Substitutions in a nanobody against an ArnR1-like winged helix-turn-helix protein

The target, an ArnR1-like winged helix-turn-helix domain-containing protein from a marine sediment metagenome: MAITDFIREAPPISVDAEDAFVDIFRNKQSITKTDLTRAFIDSTGGGAPIRELDEVVHELIEAGLLRSRSAGSETLYTLTPQGVKLHSLLDS

The starting nanobody, numbered sequentially along the chain: QVQLVESGGGLVRTGGSLRLSCAASGSISGILLAKWYRQAPGLQREWIATITAGRLRKYASSVEGRFTGSRENEETVYLYLNNLEPEDTAVYYCEVHLRDDDPSYWGQGTQVTVSS

However plausible, all structures and binding effects here are computed, not measured.

Q: Does D102S, in CDR3, weaken binding?

A: No, predicted binding looks unaffected. Aspartate and serine both only graze target Lys85, so this charge seems dispensable. Binder Asp100 gives up its hydrogen bond to target Gln82 and replaces Asp101 as Lys85's partner. The starting design remains the incumbent.

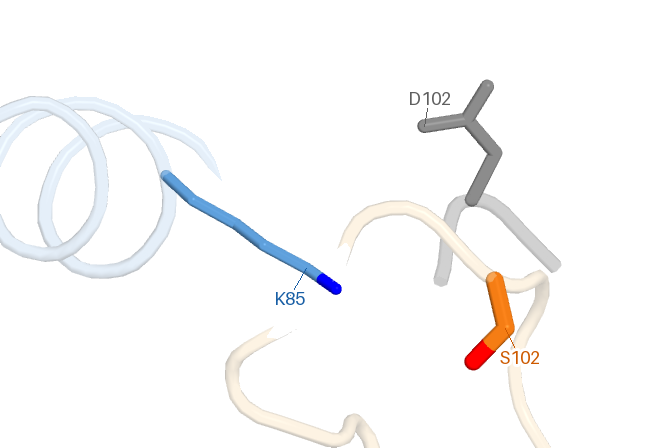
D102S beside target Lys85, with old side chains gray, new ones orange and target residues blue. Dashes in these pictures mark polar contacts in a single prediction; the text follows the consensus of the predictions, so the two can differ.

Q: Tell me what R99V with D100N, in CDR3, does to affinity.

A: It sharply lowers predicted affinity, leaving no reliable pose. The incumbent's Arg99 hydrogen-bonds to target Gln82 and the Ala63 backbone, and its Asp100 also bonds to Gln82. Valine is short and nonpolar, a possible cause, but neither substitution is isolated.

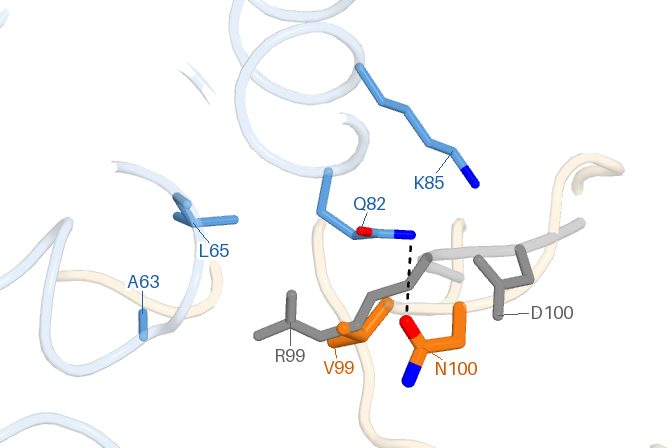
R99V and D100N near target Ala63, Gln82 and Lys85.

Q: Does the candidate with A53S and K58M in CDR2 and D101E in CDR3 show enhanced affinity?

A: No, predicted affinity is greatly diminished, and the placement is uncertain. Methionine cannot keep binder Lys58's salt bridge to target Asp19. Binder Ala53 makes little contact and Asp101 bonds through backbone, so the lost charge is a suspect, though unproven.

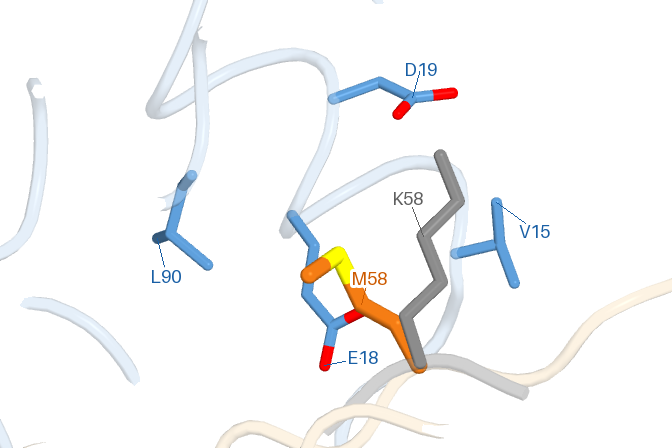
K58M near target Val15, Glu18 and Asp19.

Q: Does L33Y, in CDR1, make the association less stable?

A: Yes, far less stable in the model, with no dependable pose. Binder Leu33 rests against target Leu86, Leu89 and Leu90. This greasy patch probably cannot accommodate tyrosine's large ring and hydroxyl.

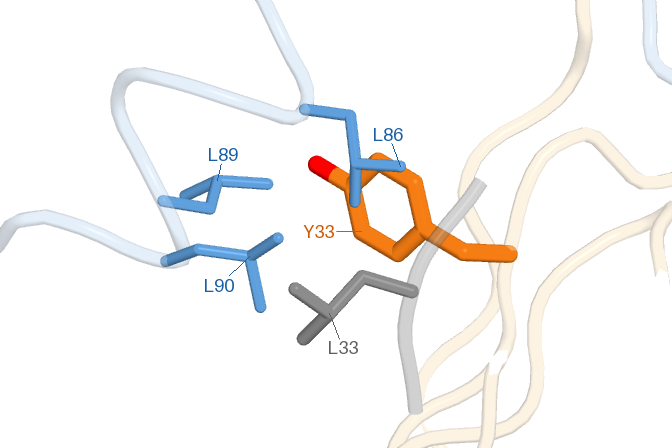
L33Y near target Leu86, Leu89 and Leu90.

Q: I'm curious whether L33F, G54Q and L98Y, one in each CDR, leave the target bound more firmly.

A: No, much less firmly by prediction, and no clear pose emerges. Another ring at binder position 33 suggests crowding even without a hydroxyl. However, Gln54 also brings a polar group toward target Leu60 and Leu65, and Tyr98 enlarges a residue that bonds through backbone to target Lys85.

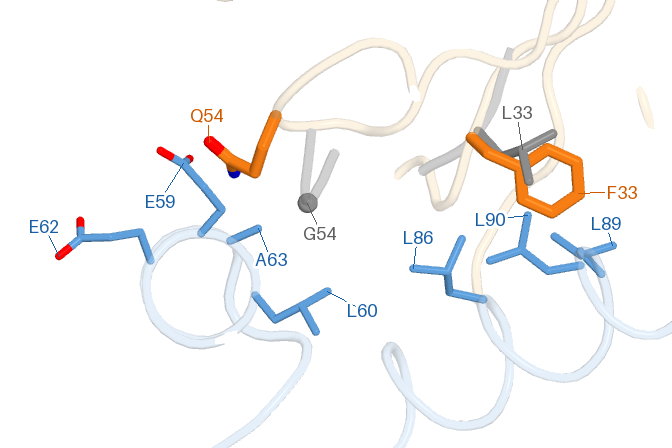
L33F and G54Q, overlaid on the earlier pose, near target Leu60, Leu86 and Leu89.

Q: Could you advise whether L32Y, in CDR1, weakens or strengthens the grip?

A: It greatly weakens the predicted grip. Binder Leu32 nestles against target Lys85 and Leu86, whereas the tyrosine candidate has no trustworthy pose. The space may be too tight for a rigid ring.

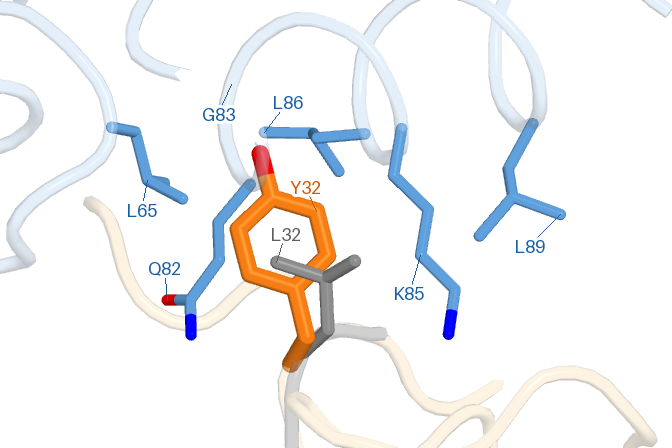
L32Y, overlaid on the earlier pose, near target Leu65, Lys85 and Leu86.

Q: Does L32F, with K58R and Y59L in CDR2, weaken binding?

A: Yes, severely, and the prediction settles on no pose. Arginine retains the charge at binder position 58, and Tyr59 has no lasting target contact. Suspicion falls on the ring at 32, though the other substitutions may contribute.

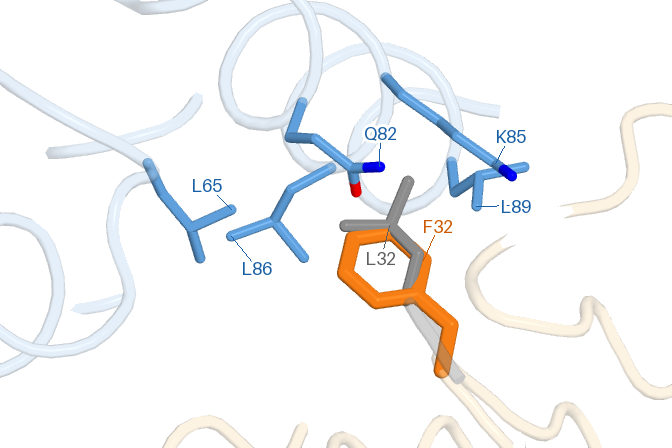
L32F near target Leu65, Lys85 and Leu86.

Q: What do T52Y and K58W in CDR2, with D100H in CDR3, do to affinity?

A: They lower predicted affinity steeply, leaving the pose unresolved. Large rings replace binder Thr52, which touches target Leu86, and Lys58, which pairs with target Asp19. Histidine also replaces a partner of target Gln82. Crowding and lost polar bonds are both plausible.

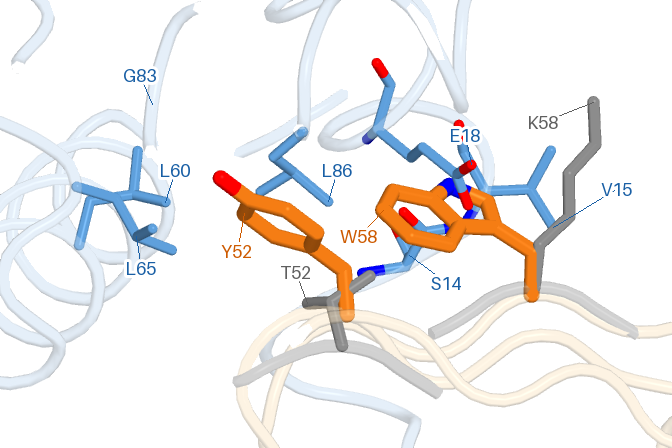
T52Y and K58W, overlaid on the earlier pose, near target Val15, Glu18 and Leu86.

Q: Does the candidate with G54I and R57H, in CDR2, show enhanced affinity?

A: Yes, predicted affinity is enhanced. Binder Gly54 only skims the surface, while isoleucine packs against target Glu59, Leu60 and Leu86. Position 57 stays peripheral, and binder Arg99 loses its bond to target Gln82. Filling a hydrophobic hollow is the likely benefit, though the substitutions come together. This candidate becomes the incumbent.

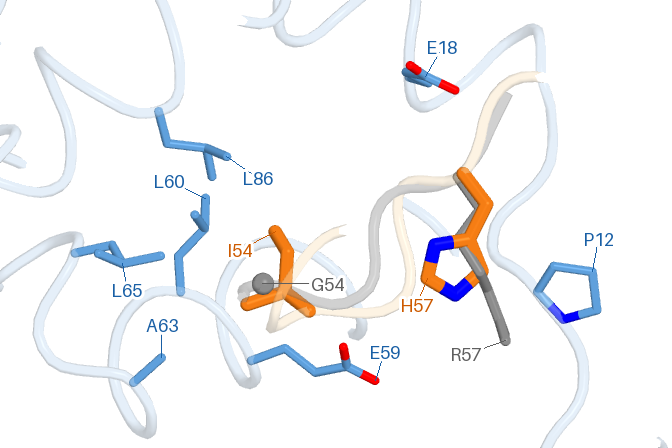
G54I and R57H near target Glu18, Glu59, Leu60 and Leu86.

Q: Do R55Q and L56P in CDR2, with R99W in CDR3, make the association less stable?

A: Yes, the modelled association is less stable, and the pose shifts. Neutral Gln55 forfeits the binder's salt bridge to target Glu59. Pro56 loses leucine's packing against target Ile13, Glu18 and Phe21, while Trp99 still touches target Gln82. The CDR2 losses offer a likely explanation.

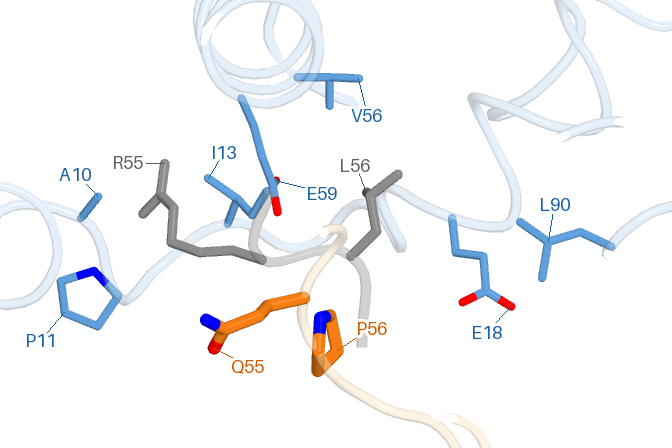
R55Q and L56P near target Ile13, Glu18 and Glu59.

Q: I'd like to know whether L33A, in CDR1, leaves the target bound more firmly.

A: Yes, more firmly, according to the prediction. Alanine gives up leucine's packing against target Leu89 and Leu90, but binder Thr52 and Leu56 now reach Leu90. A small residue apparently lets its neighbours settle closer, consistent with how poorly rings fare here. The incumbent now carries Ala33.

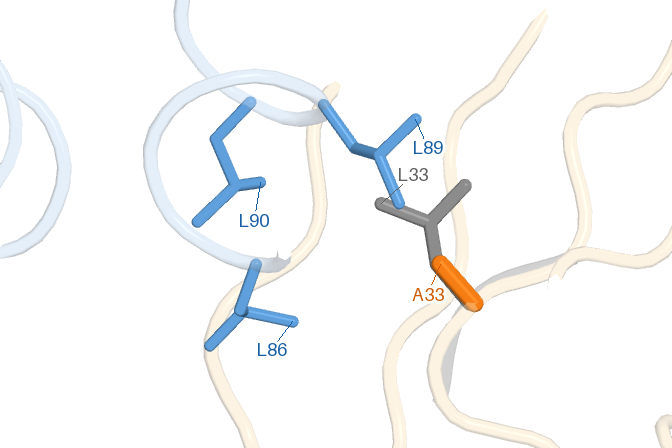
L33A near target Leu86, Leu89 and Leu90.

Q: Would you say I54L with H57W, in CDR2, weakens or strengthens the grip?

A: It weakens the predicted grip considerably. Binder Leu54 trades target Leu86 for Leu65, and Trp57 adds contact with target Pro12. Between them, Arg55 loses its packing on target Ile13 and its backbone bond to Glu59. Either substitution might unsettle the loop.

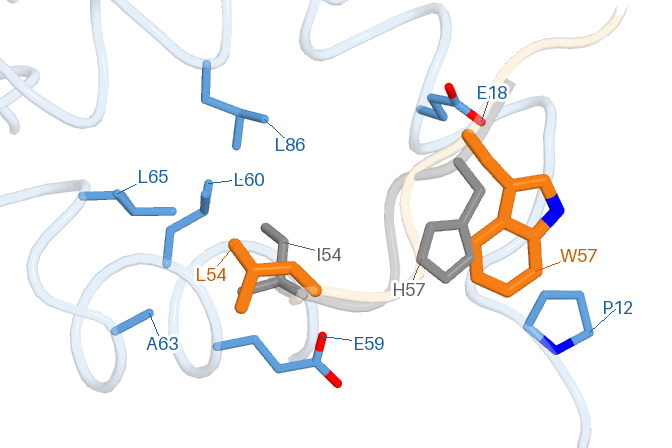
I54L and H57W near target Pro12, Glu59, Leu65 and Leu86.

Q: Do R55Y and L56F in CDR2, with H97M in CDR3, weaken binding?

A: Yes, predicted binding is much weaker. Binder Arg55 forms salt bridges with target Glu55 and Glu59 and hydrogen-bonds to the Pro11 backbone, whereas tyrosine merely leans on Glu59. Phe56 loses target Val56, and Met97 keeps target Leu89. Removing the positive charge from an acidic site probably costs most.

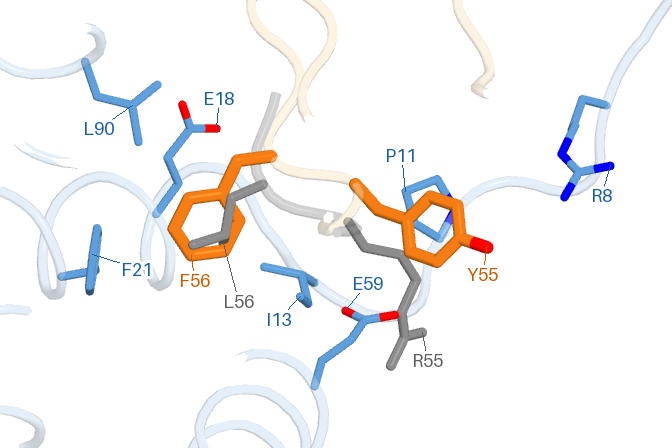
R55Y and L56F near target Pro11, Phe21 and Glu59.

Q: Tell me what L32P in CDR1, with R99Y in CDR3, does to affinity.

A: Predicted affinity falls a long way. The pose moves, and binder Pro32 touches target Leu89 in place of Leu65, Lys85 and Leu86. Tyr99 packs against target Leu65, Gln82 and Lys85, but its neighbours lose hydrogen bonds. Proline may distort CDR1, although its effect is not isolated.

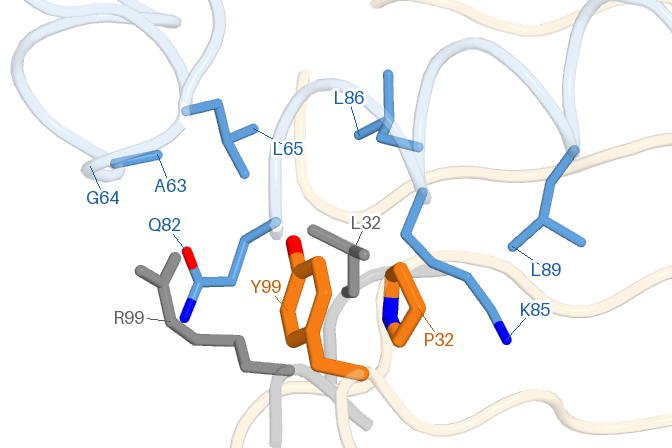
L32P and R99Y near target Leu65, Gln82, Lys85 and Leu89.

Q: Does the candidate with R99F, D100N and D101S, all in CDR3, show enhanced affinity?

A: Yes, the model predicts enhanced affinity. Binder Phe99 exchanges arginine's bond to target Ala63 for packing against Leu65, while still touching Gln82. Asn100 packs against Gln82 and bonds to it through backbone, and Ser101 preserves the backbone bond to target Lys85. Closer packing may explain the gain, and all three substitutions enter the incumbent. Asn100's presence here also points to valine as the earlier problem in R99V with D100N.

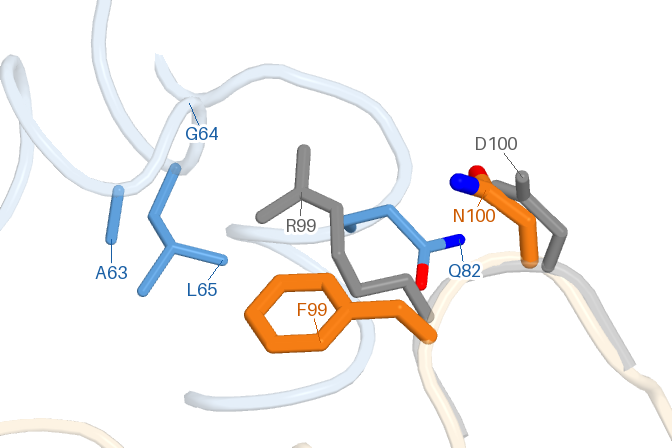
R99F and D100N near target Ala63, Leu65 and Gln82.

Q: Do L32V, T50H and N100L, one in each CDR, make the association less stable?

A: Yes, it is predicted to be far less stable, without a credible pose. Valine shortens the binder's reach toward target Lys85 and Leu86, histidine adds bulk near target Leu89 and Leu90, and leucine removes a polar group beside target Gln82. Any of these could be responsible.

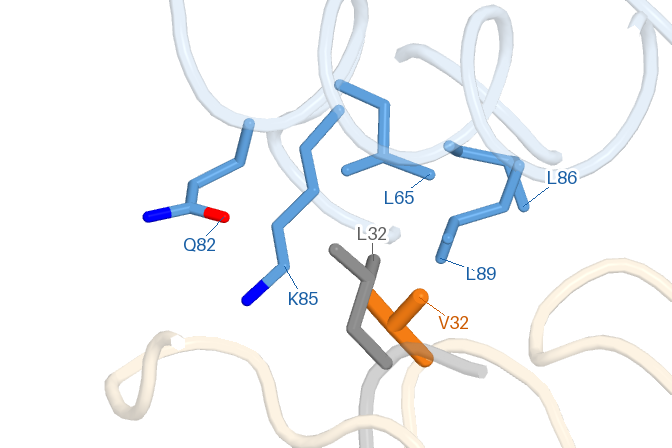
L32V near target Leu65, Lys85 and Leu86.

Q: I wonder whether I54M and R55K in CDR2, with L98R in CDR3, leave the target bound more firmly.

A: No, far less firmly in the prediction. Binder Met54 loses target Leu86, as Leu54 does. Lys55 keeps the salt bridge to target Glu55 but loses the one to Glu59 and the bond to Pro11, suggesting that charge alone cannot replace arginine's forked tip. Arg98 retains the backbone bond to target Lys85.

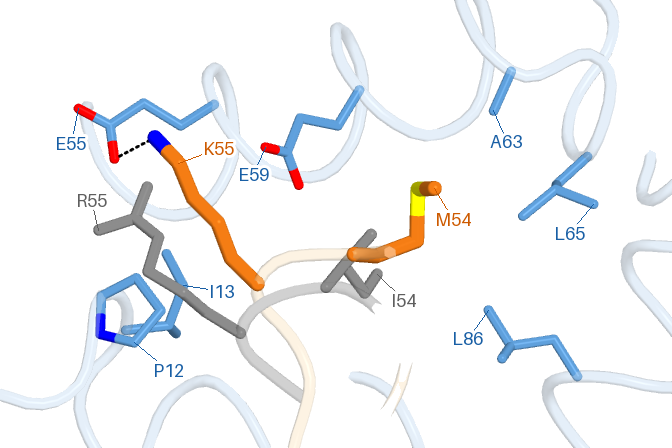
I54M and R55K near target Glu55, Glu59 and Leu86.

Q: Could you advise whether H57R in CDR2, with F99G in CDR3, weakens or strengthens the grip?

A: The computed grip weakens greatly. Binder Arg57 gains contact with target Pro12, but Gly99 loses phenylalanine's packing against target Leu65 and Gln82, and Asn100 also releases Gln82. The missing ring and a looser loop are the likelier causes.

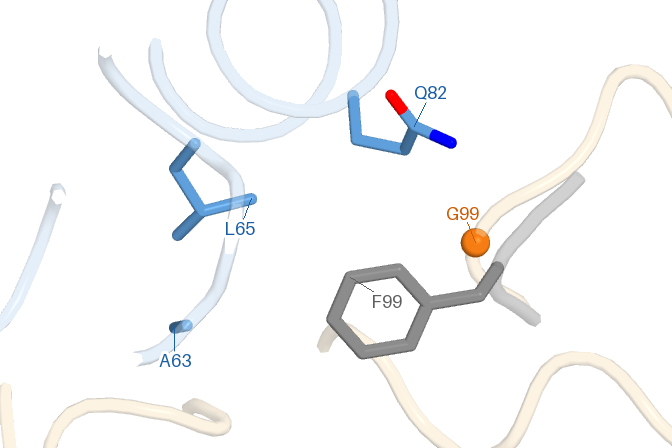
F99G near target Ala63, Leu65 and Gln82.

The best design carries L33A, G54I, R57H, R99F, D100N and D101S, and is predicted to bind far better than the start: QVQLVESGGGLVRTGGSLRLSCAASGSISGILAAKWYRQAPGLQREWIATITAIRLHKYASSVEGRFTGSRENEETVYLYLNNLEPEDTAVYYCEVHLFNSDPSYWGQGTQVTVSS

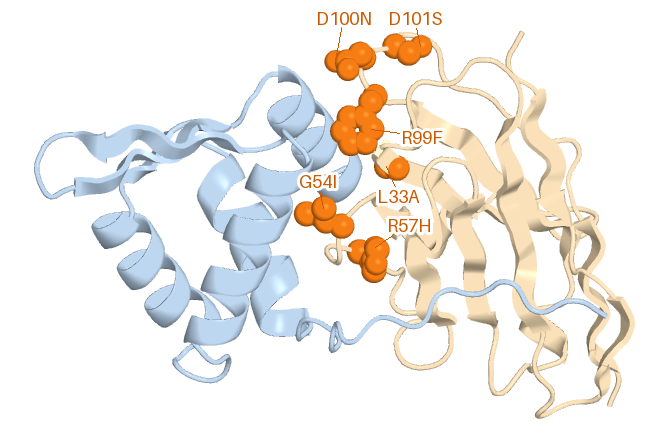
The final complex, with target pale blue, binder pale orange and side chains changed from the start as orange spheres.

The predictions favor a binder that covers the target's leucine-rich surface with carefully sized side chains. That means leucine at binder position 32 against target Lys85 and Leu86, isoleucine at 54 against Leu60, Leu65 and Leu86, and leucine at 56 against Phe21, Val56 and Leu90. A small alanine at 33 appears to let Thr52 and Leu56 reach target Leu90.

They also favor arginine at binder position 55, pairing with target Glu55 and Glu59, and phenylalanine at 99 against target Leu65 and Gln82, with neighbouring CDR3 residues making backbone bonds to Gln82 and Lys85. They disfavor tyrosine at 32 or 33. Less certainly, because these changes come in combinations, they disfavor phenylalanine at those sites, proline at 32 or 56, replacing Ile54, Arg55 or Lys58, and a small residue at 99.